A tyrosine, able to offer both a flat aromatic face and a hydrogen-bonding hydroxyl, sits where a helix gives way to a glutamine-rich loop in the target, large ribosomal subunit protein uL22 from Bacteroidota. The binder is an antibody Fv, numbered sequentially along each chain. All structures and outcomes here are computed predictions, untested by experiment.

Target: MEAVAKLKDFPTSPRKARLVADLIRGKKVNQALGILTYQPQQAAPVIKKVLLSAIANWQNKNEDARIEDADLYVKTIMIDGGRMLKRLRPAPQGRAYRVRKRSQHITIVVDTLENQSA

Starting design: VH: EVQLVQSGAEVKKPGSSVKVSCKASGGNFRNYIISWVRQAPGQGLEWMGVIYQLRDYLNYAQKFQGRVTITADESTSTAYMELSSLRSEDTAVYYCARVDTTGLLMDYWGQGTLVTVSS VL: NFMLTQPHSVSESPGKTVTISCTRSSGSIGDYGVQWYQQRPGSAPTTVIYENTKRPSGVPDRFSGSIDSSSNSASLTISGLKTEDEADYYCQSVSYYNTIQVFGGGTKLTVL

In silico complex, binder last:
């Protein structure tokens, strides 16, 4: 019984965000939250917020369960390059050129370790 | 190498305040996570609080909330712990320690500062 | 808030093995990471185990850490005891989000 949280359109480099994501992938949620709290990278607080949302979503689906008994872990974390907006801009010389605008999406899935078997 | 050097021993009267300093070297102080831990004579270690300037993070143990103030001065690479309304049971060695980036391990400790509270 | 409970003292002969326990009152102990510190009289603590089982550089491999989920406890095991191992030993762990740090009450190890 997994739970998902997503964040769209946040302003950070996908490469830098993926470095932080790699630190927490597969970790139990308490370890992941501790790692994120003290990371120097700017993406860490944002990823922590998404993880907290995934945990809250899990609790909402499992009202009878205790989080401390559920043994939750970060099953999936993805930093997806979002839709790349490509705009043509007129230049003073009359030549158009493209301006790229990055749009990043964070997806976190938490699940109980008991559900890991095939 | 990381070093934490604390201010010298102090003798204080009940009801007064003490401010212990912890000067850090060997890295970028803004990135340091500094915890304060005390130990009364013959007693165990007791966590007091933590400061992390890079994330504007500050937290105190409930027992000391309202009496303790933890600050840091980046220009001098120095963290401070001030404990007010001192009582005889506040007699202890006060340590600063750097917490690693996992938030778990106190990997470098200052030498300790003895604060004696007596009339 | 949670507590970490350690035995007050343990003793054992040189060359033997001793185990010091650390029991967590709430929350799964394996989820929060356990550190072990050694403290000799008059000195600051030094790390012997961190993150449940890891040894810092310079700590002999006769020091080991383990977790027992069924009793919700951590253990520090010191094999081949030496008289220099005589010290106080503290376990330490954290709360949710690492917002609270908690020490066990400490264990005095005597090497007879």
């Amino acid at each position: 019984m997994e739970a998902v949280a997503k964040l769209k359109d946040f302003p950070t480099s996908p490469r830098k965000a993926r470095l932080v994501a790699d630190l927490i992938r597969g970790k139990k949620v308490n370890q992941a939250l501790g790692i994120l709290t003290y990371q120097p990278q700017q993406a860490a607080p944002v990823i922590k917020k998404v993880l907290l949302s995934a945990i809250a979503n899990w609790q909402n689906k499992n009202e009878d369960a205790r989080i401390e008994d559920a043994d939750l872990y970060v099953k999936t974390i993805m930093i997806d390059g979002g839709r790349m907006l490509k705009r043509l801009r007129p230049a003073p010389q009359g030549r158009a050129y493209r301006v790229r605008k990055r749009s990043q999406h964070i997806t976190i899935v938490v699940d109980t370790l008991e559900n890991q078997s095939a | 190498e990381v070093q934490l050097v604390q201010s010298g021993a102090e003798v204080k009267k009940p009801g007064s305040s003490v401010k212990v300093s912890c000067k850090a070297s060997g890295g970028n102080f803004r990135n340091y996570i500094i915890s304060w831990v005390r130990q009364a004579p013959g007693q165990g270690l007791e966590w007091m609080g933590v400061i992390y300037q890079l994330r504007d993070y500050l937290n105190y143990a409930q027992k000391f909330q309202g009496r303790v103030t933890i600050t840091a001065d980046e220009s001098t690479s120095t963290a401070y712990m001030e404990l007010s309304s001192l009582r005889s049971e506040d007699t202890a060695v006060y340590y600063c320690a750097r917490v690693d980036t996992t938030g778990l391990l106190m990997d470098y400790w200052g030498q300790g500062t003895l604060v004696t509270v007596s009339s | 808030n949670f507590m970490l409970t350690q035995p007050h003292s343990v003793s054992e002969s040189p060359g033997k093995t001793v185990t010091i326990s650390c029991t967590r009152s709430s929350g799964s102990i394996g989820d929060y990471g356990v550190q072990w510190y050694q403290q000799r009289p008059g000195s600051a603590p030094t790390t012997v185990i961190y993150e449940n089982t890891k040894r810092p550089s310079g700590v002999p491999d006769r020091f080991s850490g383990s977790i027992d989920s069924s009793s919700n406890s951590a253990s520090l095991t010191i094999s081949g005891l030496k008289t220099e191992d005589e010290a106080d030993y503290y376990c330490q762990s954290v709360s949710y989000y690492n917002t609270i740090q908690v020490f066990g009450g400490g264990t005095k190890l005597t090497v007879l």

The starting design has no reliably predicted pose, so its contacts are unknown. The first step applies heavy-chain Y52G + R55K and light-chain Y32R + S95R to it. This variant is predicted to be a weaker binder than the start. It too lacks a clear pose, so contacts cannot explain the loss.

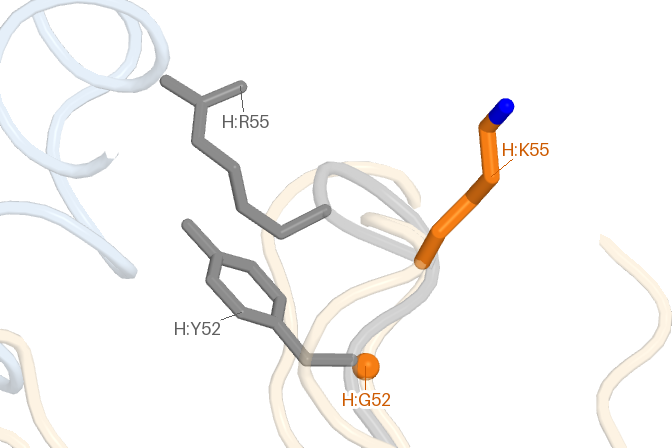
Heavy-chain Y52G + R55K, with the old binder laid onto the new pose, old side chains gray and new ones orange; target residues, blue in other close-ups, are too distant to draw. Only one of the repeated predictions is pictured each time, with dashes for its possible hydrogen bonds; a bond that most other predictions lack is treated as absent in the text.

Again from the start, the next step pairs heavy-chain G103S in CDR-H3 with light-chain Y32F in CDR-L1. In a word, the prediction is worse. No dependable pose emerges to suggest why.

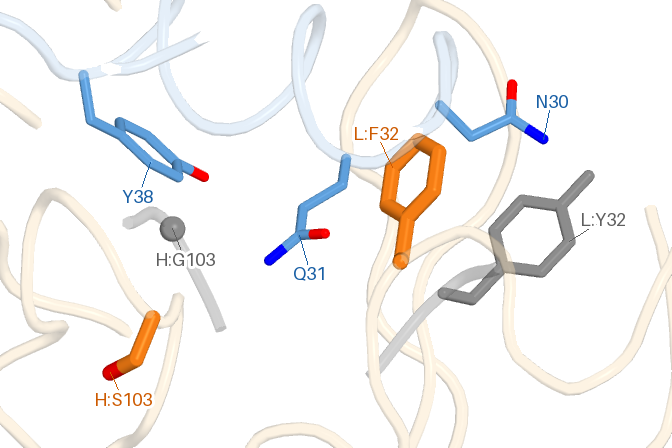
Heavy-chain G103S and light-chain Y32F with target N30, Q31 and Y38.

Heavy-chain Y52R + Y57W + T101R and light-chain Y96G alter CDR-H2, CDR-H3 and CDR-L3. Against the start, they are predicted to leave a poorer binder, whose placement remains uncertain.

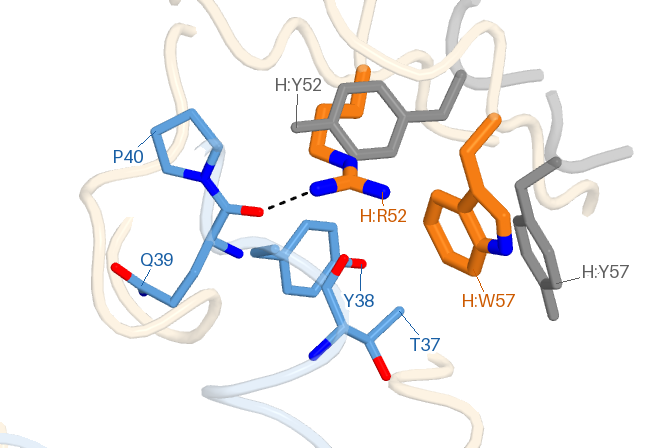
Heavy-chain Y52R + Y57W with target T37 to P40.

Heavy-chain I33Y + G103M enlarges one residue in CDR-H1 and another in CDR-H3. The variant is modelled as weaker than the start, again without interpretable contacts.

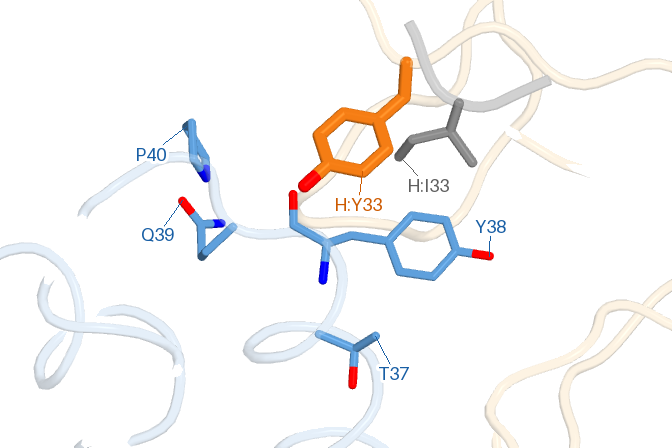
Heavy-chain I33Y with target T37 to P40.

Light-chain Y32F + N98L removes a hydroxyl from CDR-L1 and an amide from CDR-L3. The computed verdict is better, and this becomes the best design so far. A defined pose appears. Light-chain L98 rests against target G34 and Y38, the helix-end tyrosine, and its backbone hydrogen-bonds to Y38, while light-chain F32 only grazes target Q31. Leucine plausibly suits the helix surface that glycine leaves uncovered, though neither mutation is tested alone.

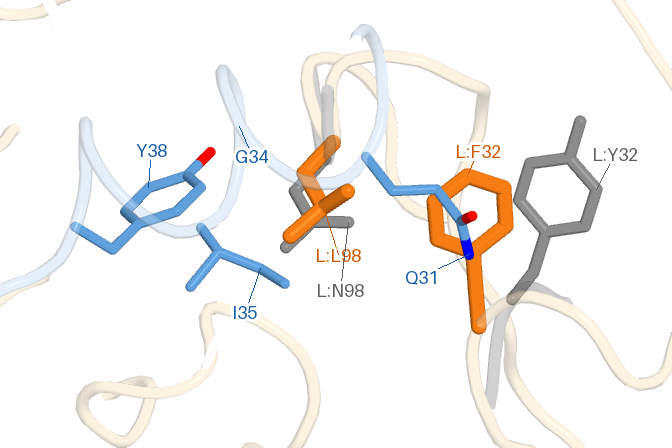
Light-chain Y32F + N98L with target Q31, G34, I35 and Y38, the old binder laid onto the new pose.

On this new base comes light-chain D31S + N52D. D31 forms a salt bridge with target K28 and a backbone hydrogen bond to target Q31, while N52 has no steady contact. The pair is predicted to weaken binding. The pose becomes uncertain, perhaps because this arrangement needs the salt bridge, or because the new charge is unwelcome.

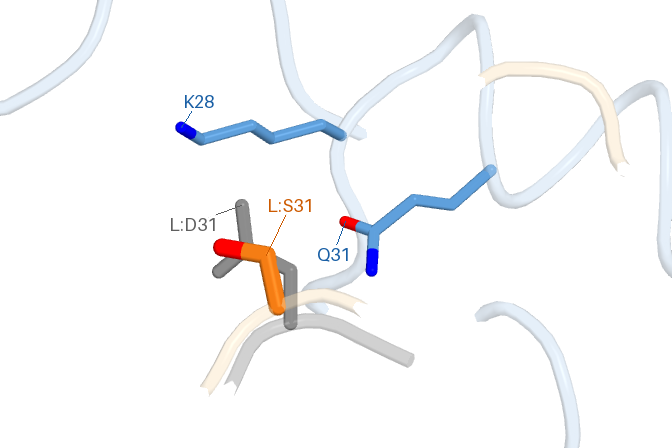
Light-chain D31S with target K28 and Q31, the variant laid onto the earlier pose.

The next step combines heavy-chain R55Y + T101N with light-chain F32M + Y96F. Heavy-chain R55 hydrogen-bonds to the target backbone at Q39 and Q41 and lies against P45, and the backbone of heavy-chain T101 bonds to Q39. Light-chain F32 brushes target Q31, and light-chain Y96 meets target N30. The variant is predicted to be a far weaker binder. It has no clear pose, possibly because tyrosine cannot reproduce arginine's multiple hydrogen bonds.

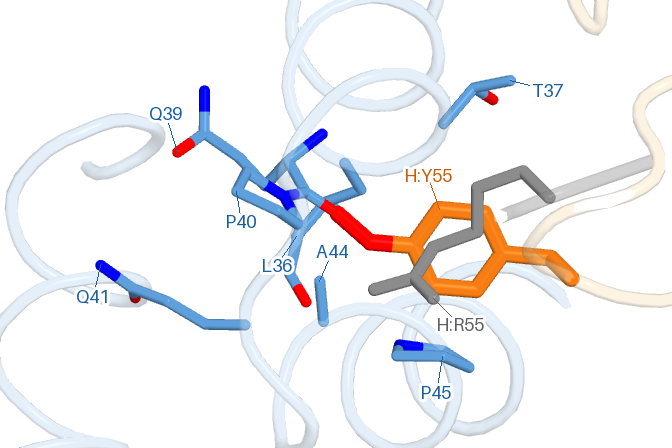
Heavy-chain R55Y with target residues including Q39, P40, Q41 and P45.

Heavy-chain Y52L + T101K replaces Y52, which lies against target Y38 and hydrogen-bonds to its backbone, and T101, the partner of target Q39. In short, the prediction is far worse. The pose is lost, and the missing ring at position 52 is one likely contributor.

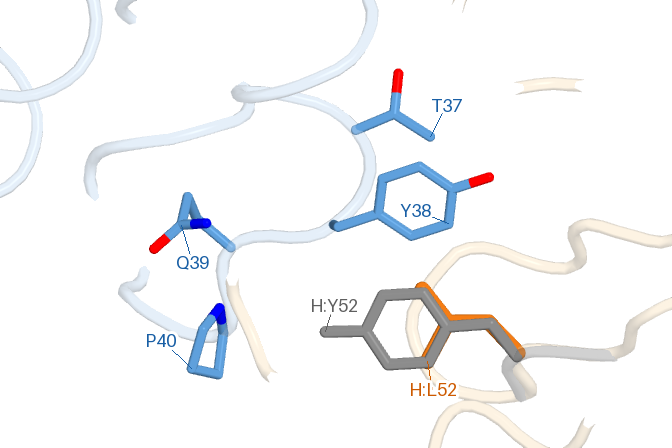
Heavy-chain Y52L with target T37 to P40, the variant laid onto the earlier pose.

Heavy-chain N31V + L54Y + R55L comes with light-chain T99R. Of the old residues, only L54 and R55 engage steadily, the first touching target P40 and the second holding the loop backbone around it. Against the best design so far, the set is expected to leave a much poorer binder. No firm pose remains, which may reflect leucine's inability to replace the arginine's hydrogen bonds.

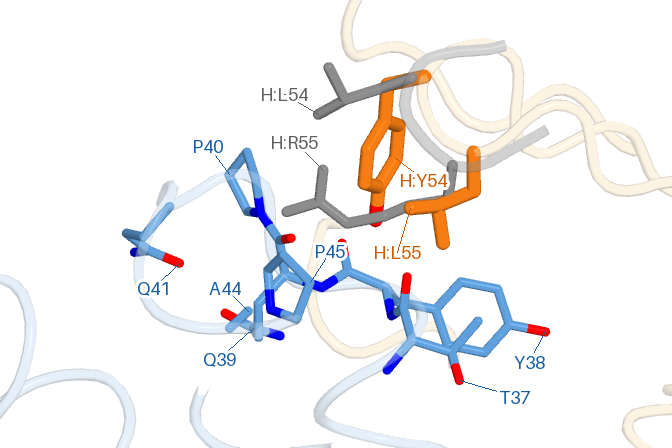
Heavy-chain L54Y + R55L with target T37 to Q41, A44 and P45, the variant laid onto the earlier pose.

Heavy-chain I33V + Y52N + T101P + L105Y changes two residues that touch target Y38, along with T101, bonded to target Q39, and L105, which has no stable contact. The variant is modelled as far weaker, with no settled pose. Loss of the ring could matter, as could proline's constraint on the CDR-H3 backbone.

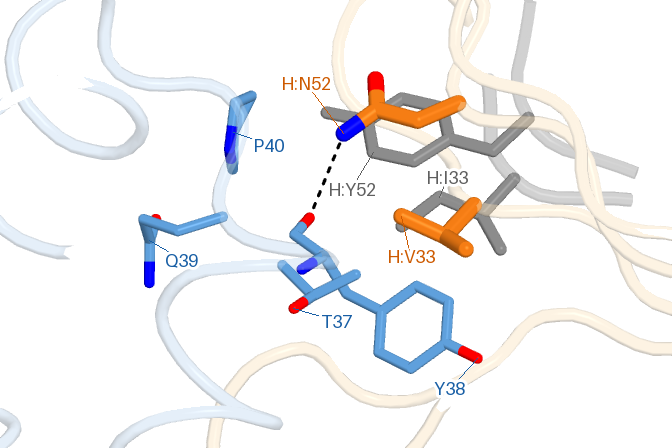
Heavy-chain I33V + Y52N with target T37 to P40.

Heavy-chain Y52L, at the contact with target Y38, is now paired with light-chain S95D, at a position with no consistent contact. The one-word forecast is worse. The pose is again unresolved, consistent with leucine being a poor substitute for an aromatic ring here.

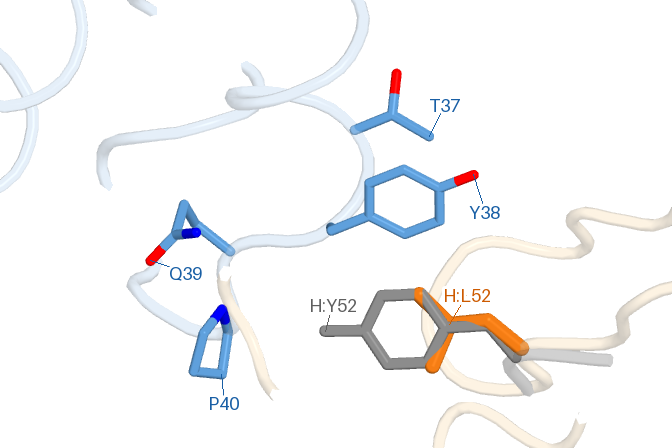
Heavy-chain Y52L with target T37 to P40.

Next is heavy-chain I33V + Y52F + T102I with light-chain D31S. Heavy-chain I33 and Y52 touch target Y38, heavy-chain T102 skims target Y38 and Q39, and light-chain D31 pairs with target K28. These mutations are predicted to make a far better binder, and all four are carried forward.

The pose shifts. Heavy-chain F52 gives up the tyrosine's hydrogen bond but spreads over target T37, Y38 and Q39. Heavy-chain V33 keeps the contact with Y38, joined by heavy-chain V99 and T101, and heavy-chain N31 reaches target P40. Heavy-chain I102 meets target L23 and bonds through its backbone to target Q31. Light-chain S31 trades the salt bridge for a hydrogen bond to the backbone of target E68. Light-chain Y97 loses its packing against target N30, and light-chain L98 its bond to Y38.

Fuller nonpolar enclosure of Y38 may explain the gain, but no single mutation can be credited. I33V and D31S have both appeared in losing combinations, a reminder that a group's result does not judge each member.

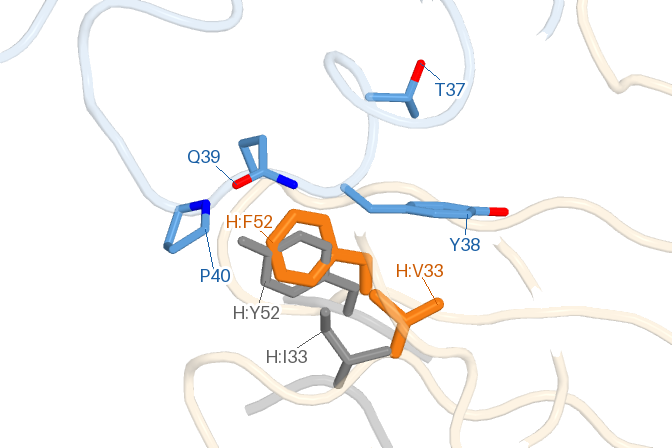
Heavy-chain I33V + Y52F with target T37 to P40.

From this design, heavy-chain F52N replaces the ring spanning target T37 to Q39, and light-chain G30S alters a glycine whose backbone bonds to target K28. The variant is predicted to bind far more weakly. Its pose is undefined, and asparagine is probably too small and polar to cover the same surface.

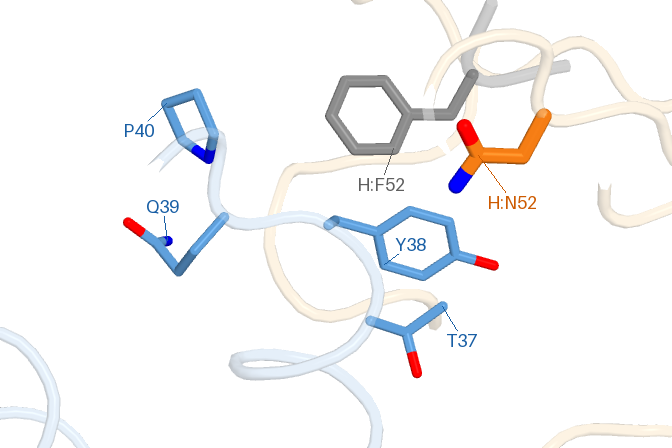
Heavy-chain F52N with target T37 to P40.

Heavy-chain Y32F + F52N replaces the same ring and changes Y32, which makes no lasting contact. Put briefly, the prediction is far worse. The pose disappears again, and suspicion falls mainly on F52N, since its companion is so conservative.

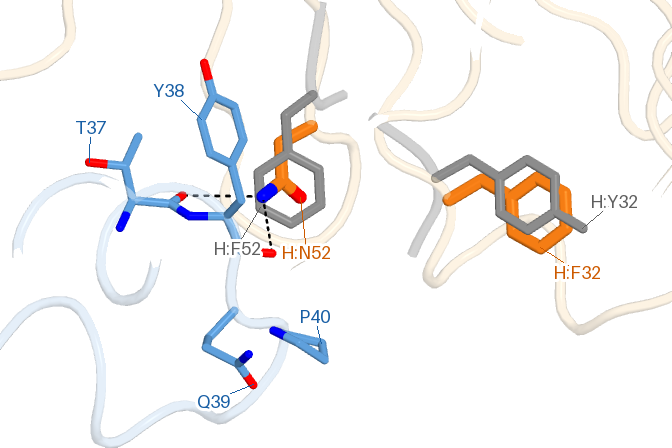
Heavy-chain Y32F + F52N with target T37 to P40.

Heavy-chain V50A accompanies light-chain G27S + Y97K + L98G. V50 grazes target Y38, and G27 grazes target E68 and D69. Y97 lies against target L33 and L52 with a backbone bond to N30, while L98 covers target N30, L33 and G34. Against the best design so far, this set is predicted to leave a much poorer binder.

Here a pose survives. Light-chain K97 retains only target L33, light-chain G98 makes only glancing contacts, and heavy-chain A50 still grazes Y38. Heavy-chain R55 loses its packing on target P40, and heavy-chain I102 and L104 lose contacts with target Q31. Light-chain S27 now leans on target E68 and light-chain S31 bonds to target D71, but these gains apparently cannot repay the lost hydrophobic cover of the helix.

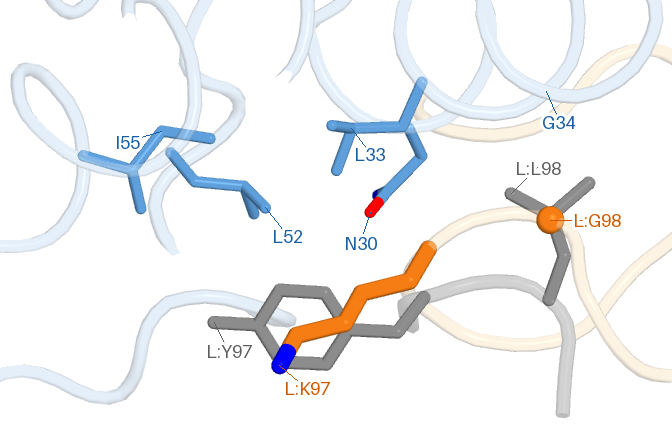
Light-chain Y97K + L98G with target N30, L33, G34, L52 and I55.

Heavy-chain V33I + F52S + T101S changes three neighbours of target Y38, of which T101 also hydrogen-bonds to target Q39. With it, light-chain L98S changes the leucine over target N30, L33 and G34. The variant is computed to be a far weaker binder, with no reliable pose. Three serines probably offer too little surface for packing.

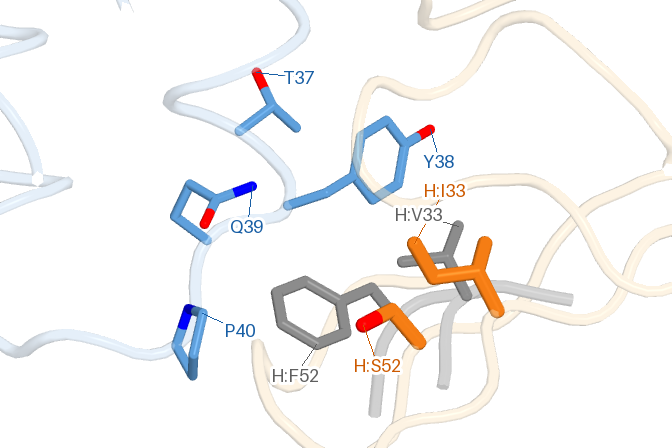
Heavy-chain V33I + F52S with target T37 to P40.

Heavy-chain F52N, at the contact with target T37 to Q39, is combined with light-chain G33N, where glycine just reaches target Q31. The predicted verdict is far worse. The pose is uncertain, as in every variant lacking an aromatic residue at heavy-chain position 52.

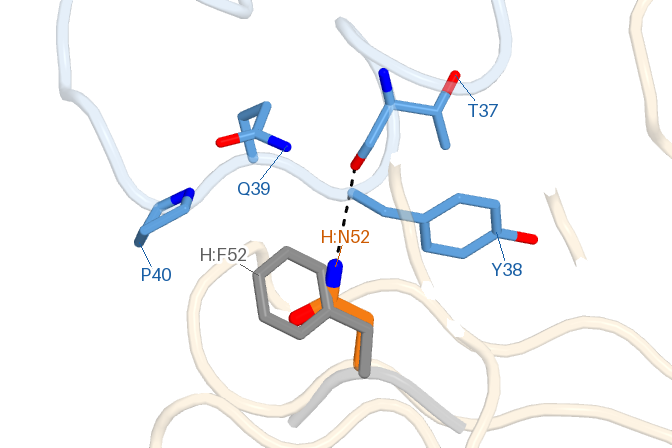
Heavy-chain F52N with target T37 to P40.

The best design overall carries heavy-chain I33V + Y52F + T102I and light-chain D31S + Y32F + N98L. It is predicted to bind far better than the start, with a confidently modelled interface.

Final design: VH: EVQLVQSGAEVKKPGSSVKVSCKASGGNFRNYVISWVRQAPGQGLEWMGVIFQLRDYLNYAQKFQGRVTITADESTSTAYMELSSLRSEDTAVYYCARVDTIGLLMDYWGQGTLVTVSS VL: NFMLTQPHSVSESPGKTVTISCTRSSGSIGSFGVQWYQQRPGSAPTTVIYENTKRPSGVPDRFSGSIDSSSNSASLTISGLKTEDEADYYCQSVSYYLTIQVFGGGTKLTVL

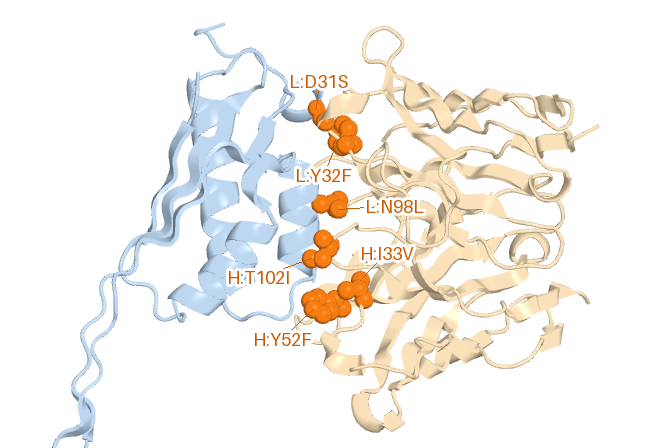
The whole final complex, with the target pale blue, the binder pale orange and side chains that differ from the start as orange spheres.

The predictions favor a largely nonpolar enclosure for target Y38, with phenylalanine at heavy-chain position 52 supported by heavy-chain V33, Y57, V99, T101 and L104. On the adjoining Q39 to Q41 loop they favor hydrogen-bonding side chains, supplied by heavy-chain R55 and T101. Along the helices they favor hydrophobic bulk: light-chain Y97 and L98 over target L33, G34 and L52, and heavy-chain I102 against target L23. At the edges, light-chain F32 and Y96 meet target N30 and E68, and light-chain E51 pairs with target K27. Because mutations always come in groups, these assignments are inferences. On that evidence, the changes to avoid are a nonaromatic residue at heavy-chain 52, loss of the arginine at heavy-chain 55, and small or polar replacements at light-chain 97 and 98.